The target is a metal-dependent transcriptional regulator from Eggerthella, or possibly one domain of it. Its site combines a helical surface, a short stretch of strand and the neighbouring loops, and the binder is a nanobody of 117 residues. Nothing here has been tested at the bench: the structures and all effects on binding come from a model.

The target sequence is: MTLSESREDYLENLLILETRSGGFVRQVDMASRMGFSKASISKAMSSLSAEGYVEFRPRGLVRLSNGGTQNR

The starting nanobody is: EVQLVESGGGLVQTGGSLRLSCTASGSISSISIMGWYRQVPGTQYELVAGIINGRVIVYEDSVKGRFTISRDNAKNTLYLQMNSLKPEDTGMYYCAGRESGLDSYSWGQGTQVTVSS

Structure prediction before any mutation:
């Protein structure tokens, strides 16, 4: 439950920032909003990407996945 | 692009309930990211509740246990059931979503919710 709640917090904040930016979010802005280090955000985004929830783009950009990738 | 239309807002007393509806012009199942947002004038929009990829539901901490987001694909409608309403829930409520394959969000025009003490 603790990991699931942390995951929801990251996804919630990513959704908030996505809607404000119109699509893509800088990881530094996630770090600033949540009060975490850039390293912690990067690790969380990598974990969520492995679960199929986050897409990476160049220059540190991320967004919520459109749901096209399946986990194996 | 999908069009979203909100309804169900109104005036209600503290402790009361409202159900908001957001009807989509196309298939709601193609809108991979959807949510309800609210704004008190002079502030940024706040996420109230969201559905991510049709599977993960998130809620703002202040509404957990009181609000329930759900969708009915047959009616192309997203719902927000709001129970145990408080004056601080007062605001303009918006539905917004991003279709699969698109980069931008579509927003409704909003529905006012006012909770009197």
């Amino acid at each position: 439950m603790t990991l699931s709640e942390s995951r929801e917090d990251y996804l919630e904040n990513l959704l908030i920032l996505e809607t404000r930016s119109g699509g893509f979010v800088r990881q530094v802005d996630m770090a600033s909003r949540m009060g975490f280090s850039k390293a912690s955000i990067s690790k969380a985004m990598s974990s969520l990407s492995a679960e199929g929830y986050v897409e990476f783009r160049p220059r540190g950009l991320v967004r919520l996945s459109n749901g096209g990738t399946q986990n194996r | 692009e999908v069009q979203l239309v909100e309804s169900g807002g109104g005036l209600v007393q503290t402790g009361g309930s409202l159900r908001l509806s957001c009807t989509a012009s196309g298939s709601i199942s193609s809108i991979s990211i959807m949510g309800w947002y609210r704004q008190v004038p002079g502030t940024q929009y706040e996420l109230v509740a969201g559905i991510i990829n049709g599977r993960v539901i998130v809620y703002e901490d202040s509404v957990k246990g009181r609000f329930t987001i759900s969708r009915d694909n047959a009616k192309n409608t997203l719902y927000l059931q709001m129970n145990s309403l408080k004056p601080e829930d007062t605001g303009m409520y918006y539905c917004a979503g991003r279709e699969s394959g698109l980069d931008s969000y579509s927003w409704g025009q909003g529905t006012q919710v006012t909770v009197s003490s």

Residues are numbered sequentially along each chain, without an antibody numbering scheme. At the outset, the nanobody's I33, L47 and I52 cover the target's leucines L11, L15 and L64, while its framework meets target T19 and R20. From CDR3, R98 and D103 form salt bridges with target E18 and R63, respectively. Each mutant is compared with the baseline, the best design up to that point, and every mutation is in the nanobody.

The first mutant combines Y59N with Y105R, and the predicted effect is negative. In the baseline, Y59 of CDR2 only grazes target E12, whereas Y105 of CDR3 lies against target L15, E18 and T19 and hydrogen-bonds to E18. The model cannot place the mutant reliably, so its contacts are unknown. Arginine might seem a good partner for glutamate, but it lacks the ring that covers this helix, a plausible reason for the loss.

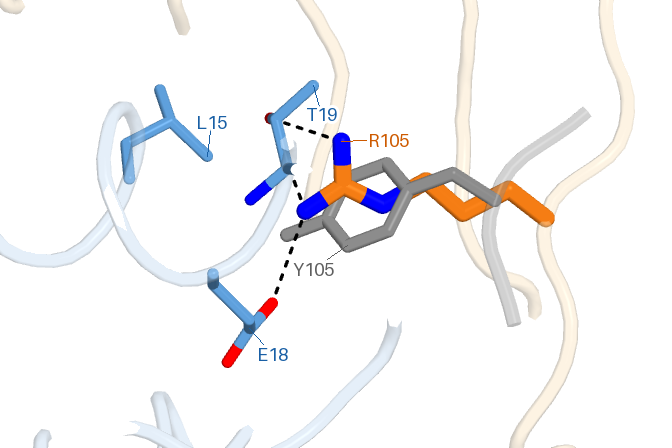
Y105R beside target L15, E18 and T19, with the old side chain in gray, the new one in orange and target residues in blue. Here and below, any dashes link polar atoms that lie close in one sampled model; the text goes by what most predictions agree on, which may be fewer bonds.

With I52F and Y105G, the modelled interaction gets weaker. I52 in CDR2 normally rests against target L11 and L64, where a rigid phenyl ring may fit poorly, and glycine at 105 removes the tyrosine side chain altogether. No dependable pose emerges, and either change could be responsible.

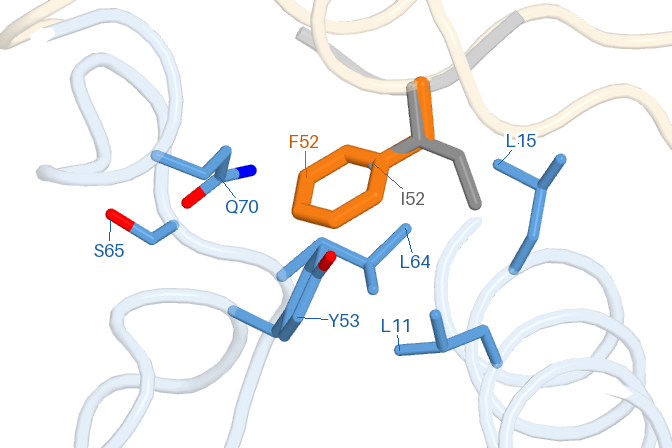
I52F near target L11, L15, Y53 and L64.

The mutant carrying I33Y and G50I is much less likely to bind, by the model. I33 in CDR1 ordinarily touches target L64, and G50 in CDR2 sits just within reach of target L15. Both replacements add bulk beside these leucines. Crowding is a reasonable inference, although the mutant's position is too uncertain to show it.

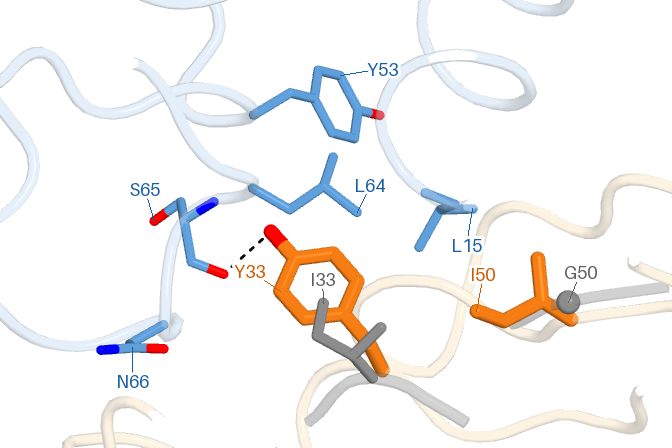
I33Y and G50I with target L15, Y53 and L64.

G50R together with S104M makes predicted affinity far lower. S104 in CDR3 has only a glancing contact with target G22, while arginine at 50 would bring a long, charged side chain toward target L15. Again there is no reliable pose. A second large residue at 50 accompanying a large loss suggests that glycine suits this position by taking up so little room.

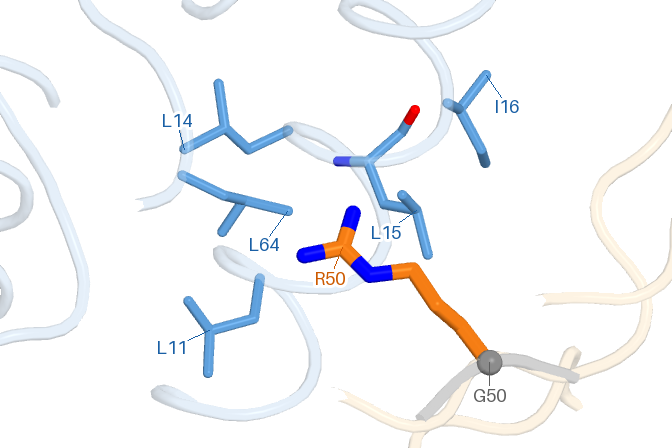
G50R, with the mutant laid onto the earlier design's pose, near target L11, L15, I16 and L64.

Y59H and G101Q leave predicted affinity essentially unchanged. Histidine at 59 brushes target E12 as tyrosine did, and glutamine at 101 in CDR3 gives up the glycine's faint contact with target N66. Both positions appear peripheral, and the starting design remains the baseline.

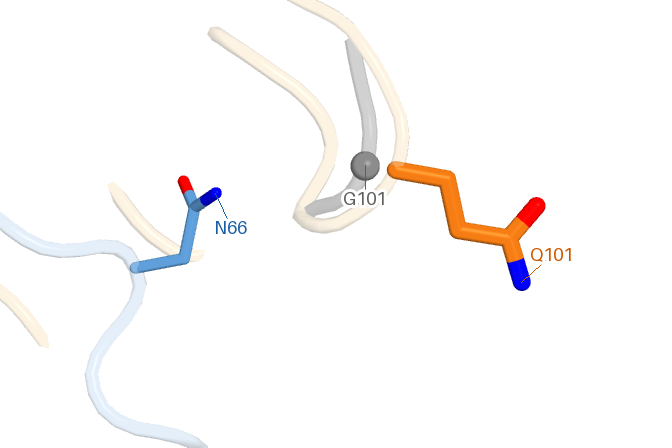
G101Q and target N66.

For I57K with E99Q, the predicted effect is neutral. I57 in CDR2 has no steady contact, and lysine there only just reaches target E8. In CDR3, glutamine at 99 loses the glutamate's marginal touch on target N66. Neither change in charge produces a salt bridge with the target, and neither mutation is retained.

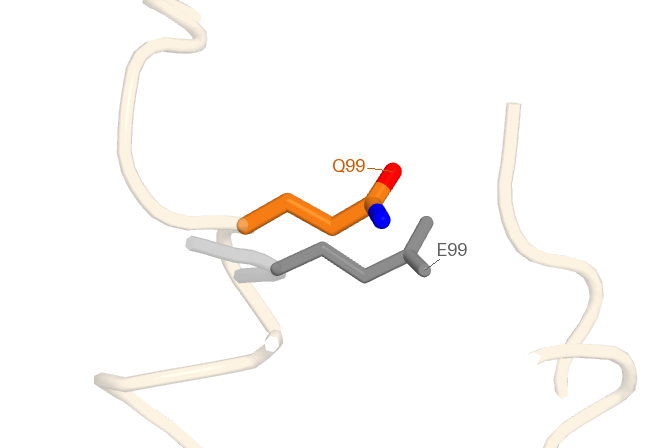
E99Q, with no target residue close enough to be drawn.

Pairing S32R with E99P makes the modelled interaction neither stronger nor weaker. S32 in CDR1 touches and hydrogen-bonds to target N66; arginine stays against that residue and bonds to its backbone. Proline at 99 remains at the fringe of N66, and framework Y45 loses its backbone hydrogen bond to target R20. The baseline stands.

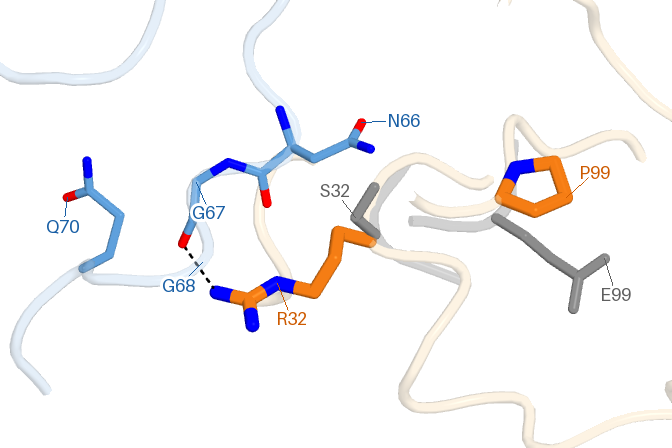
S32R and E99P beside target N66, G67, G68 and Q70.

When N53Q is combined with I57K, predicted affinity is higher. The nanobody's N53, in CDR2, merely skims the target's loops. Glutamine, longer by a methylene group, hydrogen-bonds to the backbone of target G52 and S65 and settles against target Y53, N66 and G67. The nanobody's S32 also gains a bond to the backbone of N66. K57 again hardly reaches target E8, so the glutamine is the likelier source of the gain, though it is not tested alone. Both mutations enter the baseline.

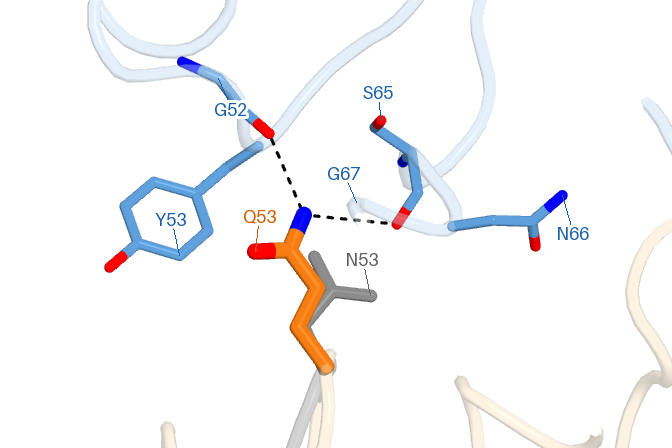
N53Q among target G52, Y53, S65, N66 and G67.

A mutant with V58L and S104F is about as likely to bind as this new baseline, by the model. V58 in CDR2 contacts target E8 and E12, whereas leucine contacts E8 and L11. The nanobody's I52 meanwhile loses L11, so one aliphatic residue seems simply to take over from another. Phenylalanine at 104 stays as loosely associated with target G22 as serine was. Neither change is kept.

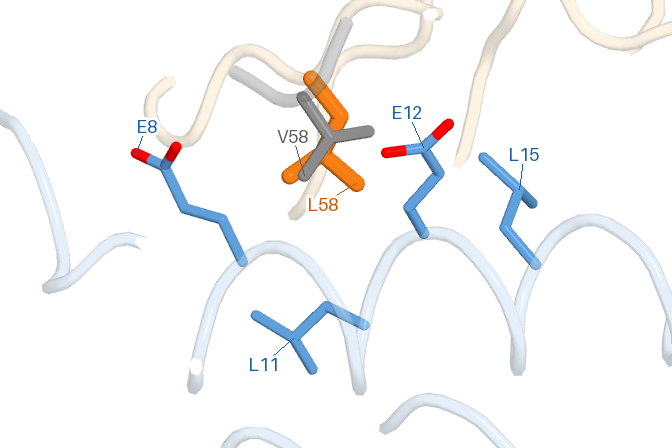
V58L with target E8, L11, E12 and L15.

G50K and Y105F together have a strongly negative predicted effect. Phenylalanine preserves the ring at 105 but lacks the hydroxyl that can bond to target E18, and lysine puts bulk and charge beside target L15. The model finds no convincing placement. Given the earlier mutants at 50, lysine could account for the loss, so this says little about the hydroxyl's own value.

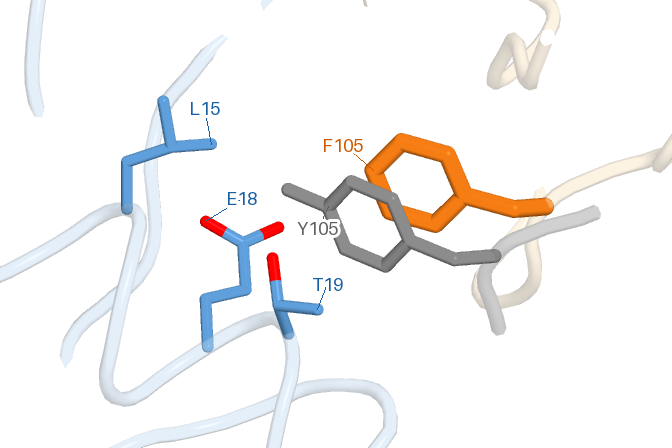
Y105F beside target L15, E18 and T19.

With V56K and S100Q, the modelled interaction gets stronger. V56 in CDR2 touches target Y53; lysine keeps that contact, extends along target L11 and forms a salt bridge with target E8. This suits a residue whose hydrocarbon stem ends in a positive charge. Position 100 in CDR3 rests against target N66 both before and after. In the framework, Y37 now touches target L15 and bonds to its backbone, and Y45 bonds to target T19, while CDR3's Y105 loses touch with L15. The salt bridge is an attractive explanation, but the mutations are not separated, and both pass into the baseline.

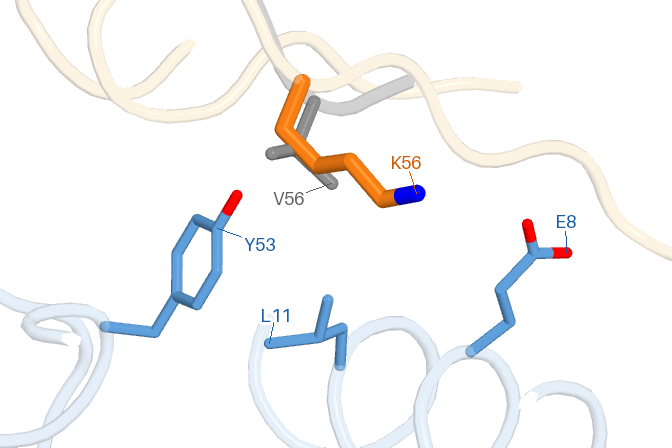
V56K with target E8, L11 and Y53.

I52V with Y105K gives a much lower predicted affinity. By now the nanobody's I52 contacts target L11, L15, Y53 and L64, and the shorter valine may leave this patch underfilled. Lysine at 105 removes the ring that lies over target E18 and T19. With no trustworthy pose, these remain inferences, and the two costs cannot be told apart.

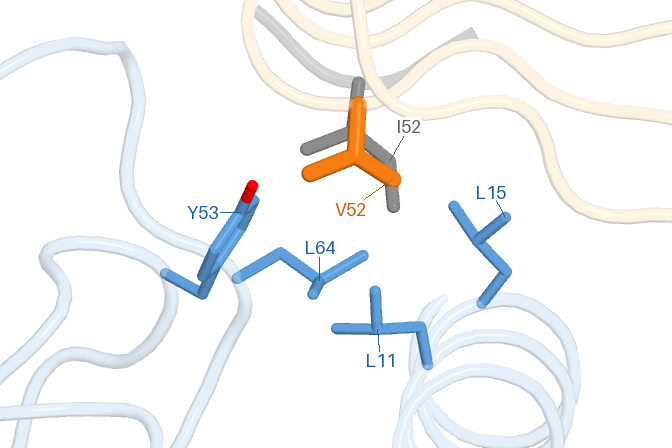
I52V among target L11, L15, Y53 and L64.

The combination of S32R and S104N is more likely to bind, by the model. Arginine at 32 again lies against target N66 and bonds to its backbone, where serine also made a hydrogen bond. Asparagine at 104 lightly touches target G23 as well as G22. These small differences do not explain the gain, and S32R was part of a neutral pair on the starting design. Both mutations are carried forward.

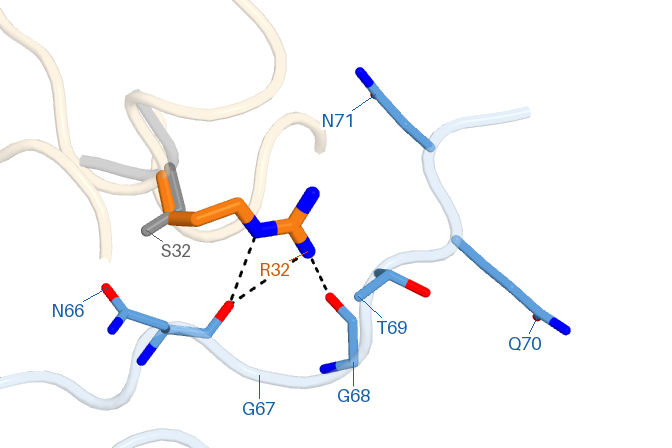
S32R beside the target loop from N66 to N71.

R98Y and Y105R make the modelled interaction far weaker. In the baseline, the nanobody's R98 forms a salt bridge with target E18, lies against R63 despite their like charges, and hydrogen-bonds to N66 and the backbone of L64. Tyrosine still bonds to E18 and, through its own backbone, to N66, but loses the salt bridge and the bond to L64. Arginine at 105 finds no lasting partner, so it does not replace the charge pair. The pose shifts, with new contacts around target Y53 and E12, while the nanobody's R32, Y37 and Q44 lose hydrogen bonds. The two original residues probably help hold the whole interface in register.

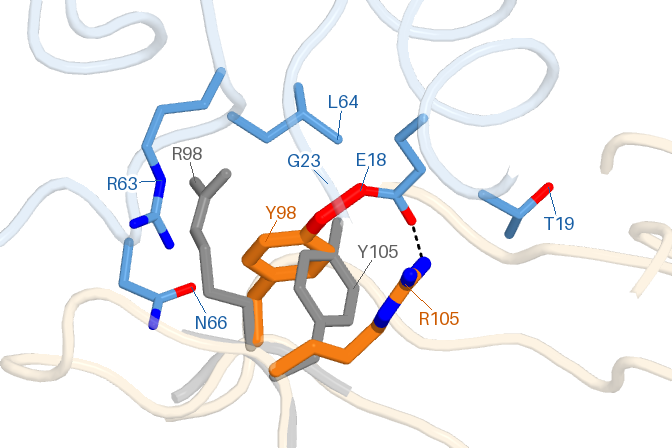
R98Y and Y105R, with the old binder laid onto the new pose, near target E18, T19, R63, L64 and N66.

For G54Y and R98W, the predicted effect is strongly negative. G54 in CDR2 has no consistent target contact, though replacing a glycine can strain a loop. Tryptophan at 98 can neither pair its charge with target E18 nor offer arginine's spread of hydrogen-bond donors. The mutant's placement is unresolved, but the result agrees with a preference for arginine here.

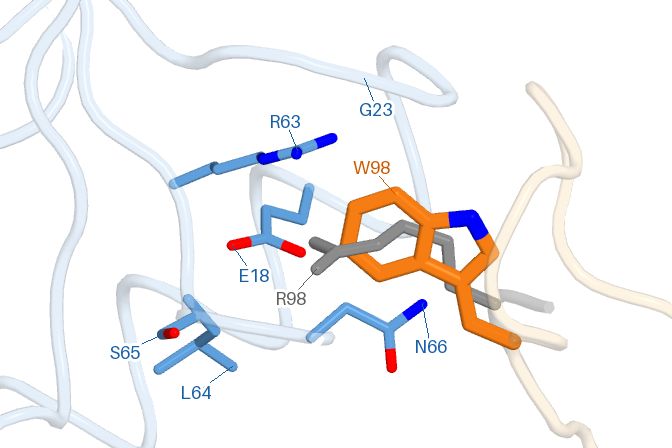
R98W near target E18, R63, L64 and N66.

Q53N with D103N leaves the nanobody much less likely to bind, by the model. Back at asparagine, position 53 keeps its bond to the backbone of target S65 and its contact with N66, but lets go of target G52, Y53 and G67. At 103, asparagine still touches target F24 and gains a backbone-to-backbone bond with G23, yet the salt bridge to R63 becomes an ordinary hydrogen bond. The nanobody's R32 and R98 also lose their bonds to target N66. Shorter reach and lost charge may both contribute, and the baseline is unchanged.

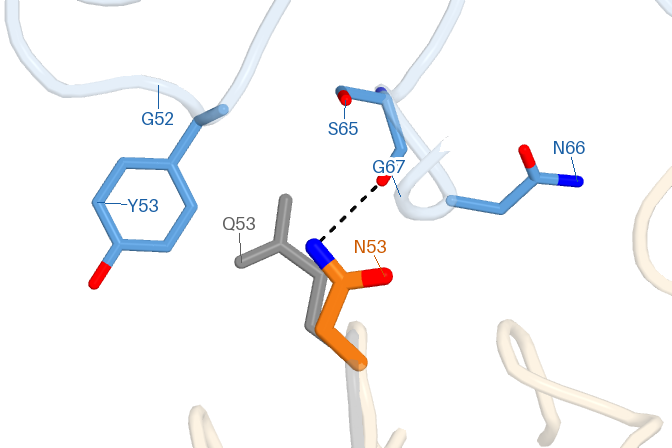
Q53N with target G52, Y53, S65, N66 and G67.

The best design overall therefore carries S32R, N53Q, V56K, I57K, S100Q and S104N. Its predicted affinity is far higher than that of the start, and its interface is modelled with confidence.

Its sequence is: EVQLVESGGGLVQTGGSLRLSCTASGSISSIRIMGWYRQVPGTQYELVAGIIQGRKKVYEDSVKGRFTISRDNAKNTLYLQMNSLKPEDTGMYYCAGREQGLDNYSWGQGTQVTVSS

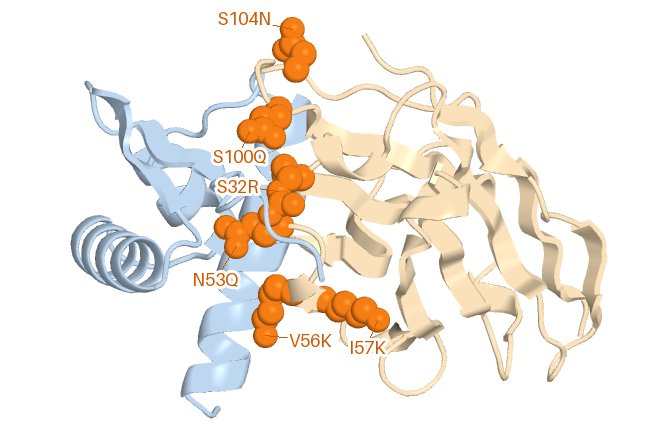
The final complex, with the target in pale blue, the nanobody in pale orange and side chains that differ from the start as orange spheres.

On this target, the predictions favor an aliphatic centre surrounded by well-placed polar groups. The nanobody's I33, L47 and I52 cover target L11, L15 and L64, with glycine at 50 apparently leaving the necessary room. Framework Y37, Q44 and Y45 hold the helix around target T19 and R20, although they are never varied. In CDR3, the favored residues are arginine at 98 and tyrosine at 105 for target E18, and aspartate at 103 for target R63. In CDR2, they are glutamine at 53, long enough to bond to the backbone of target G52 and S65, and lysine at 56, reaching target E8. Nanobody positions 57, 58, 59, 99, 101 and 104 appear more tolerant. Since mutations always come in pairs, each preference is an inference, but the predictions argue against bulk at 33 or 50, resizing 52, shortening 53, neutralizing 98 or 103, and giving up the tyrosine at 105.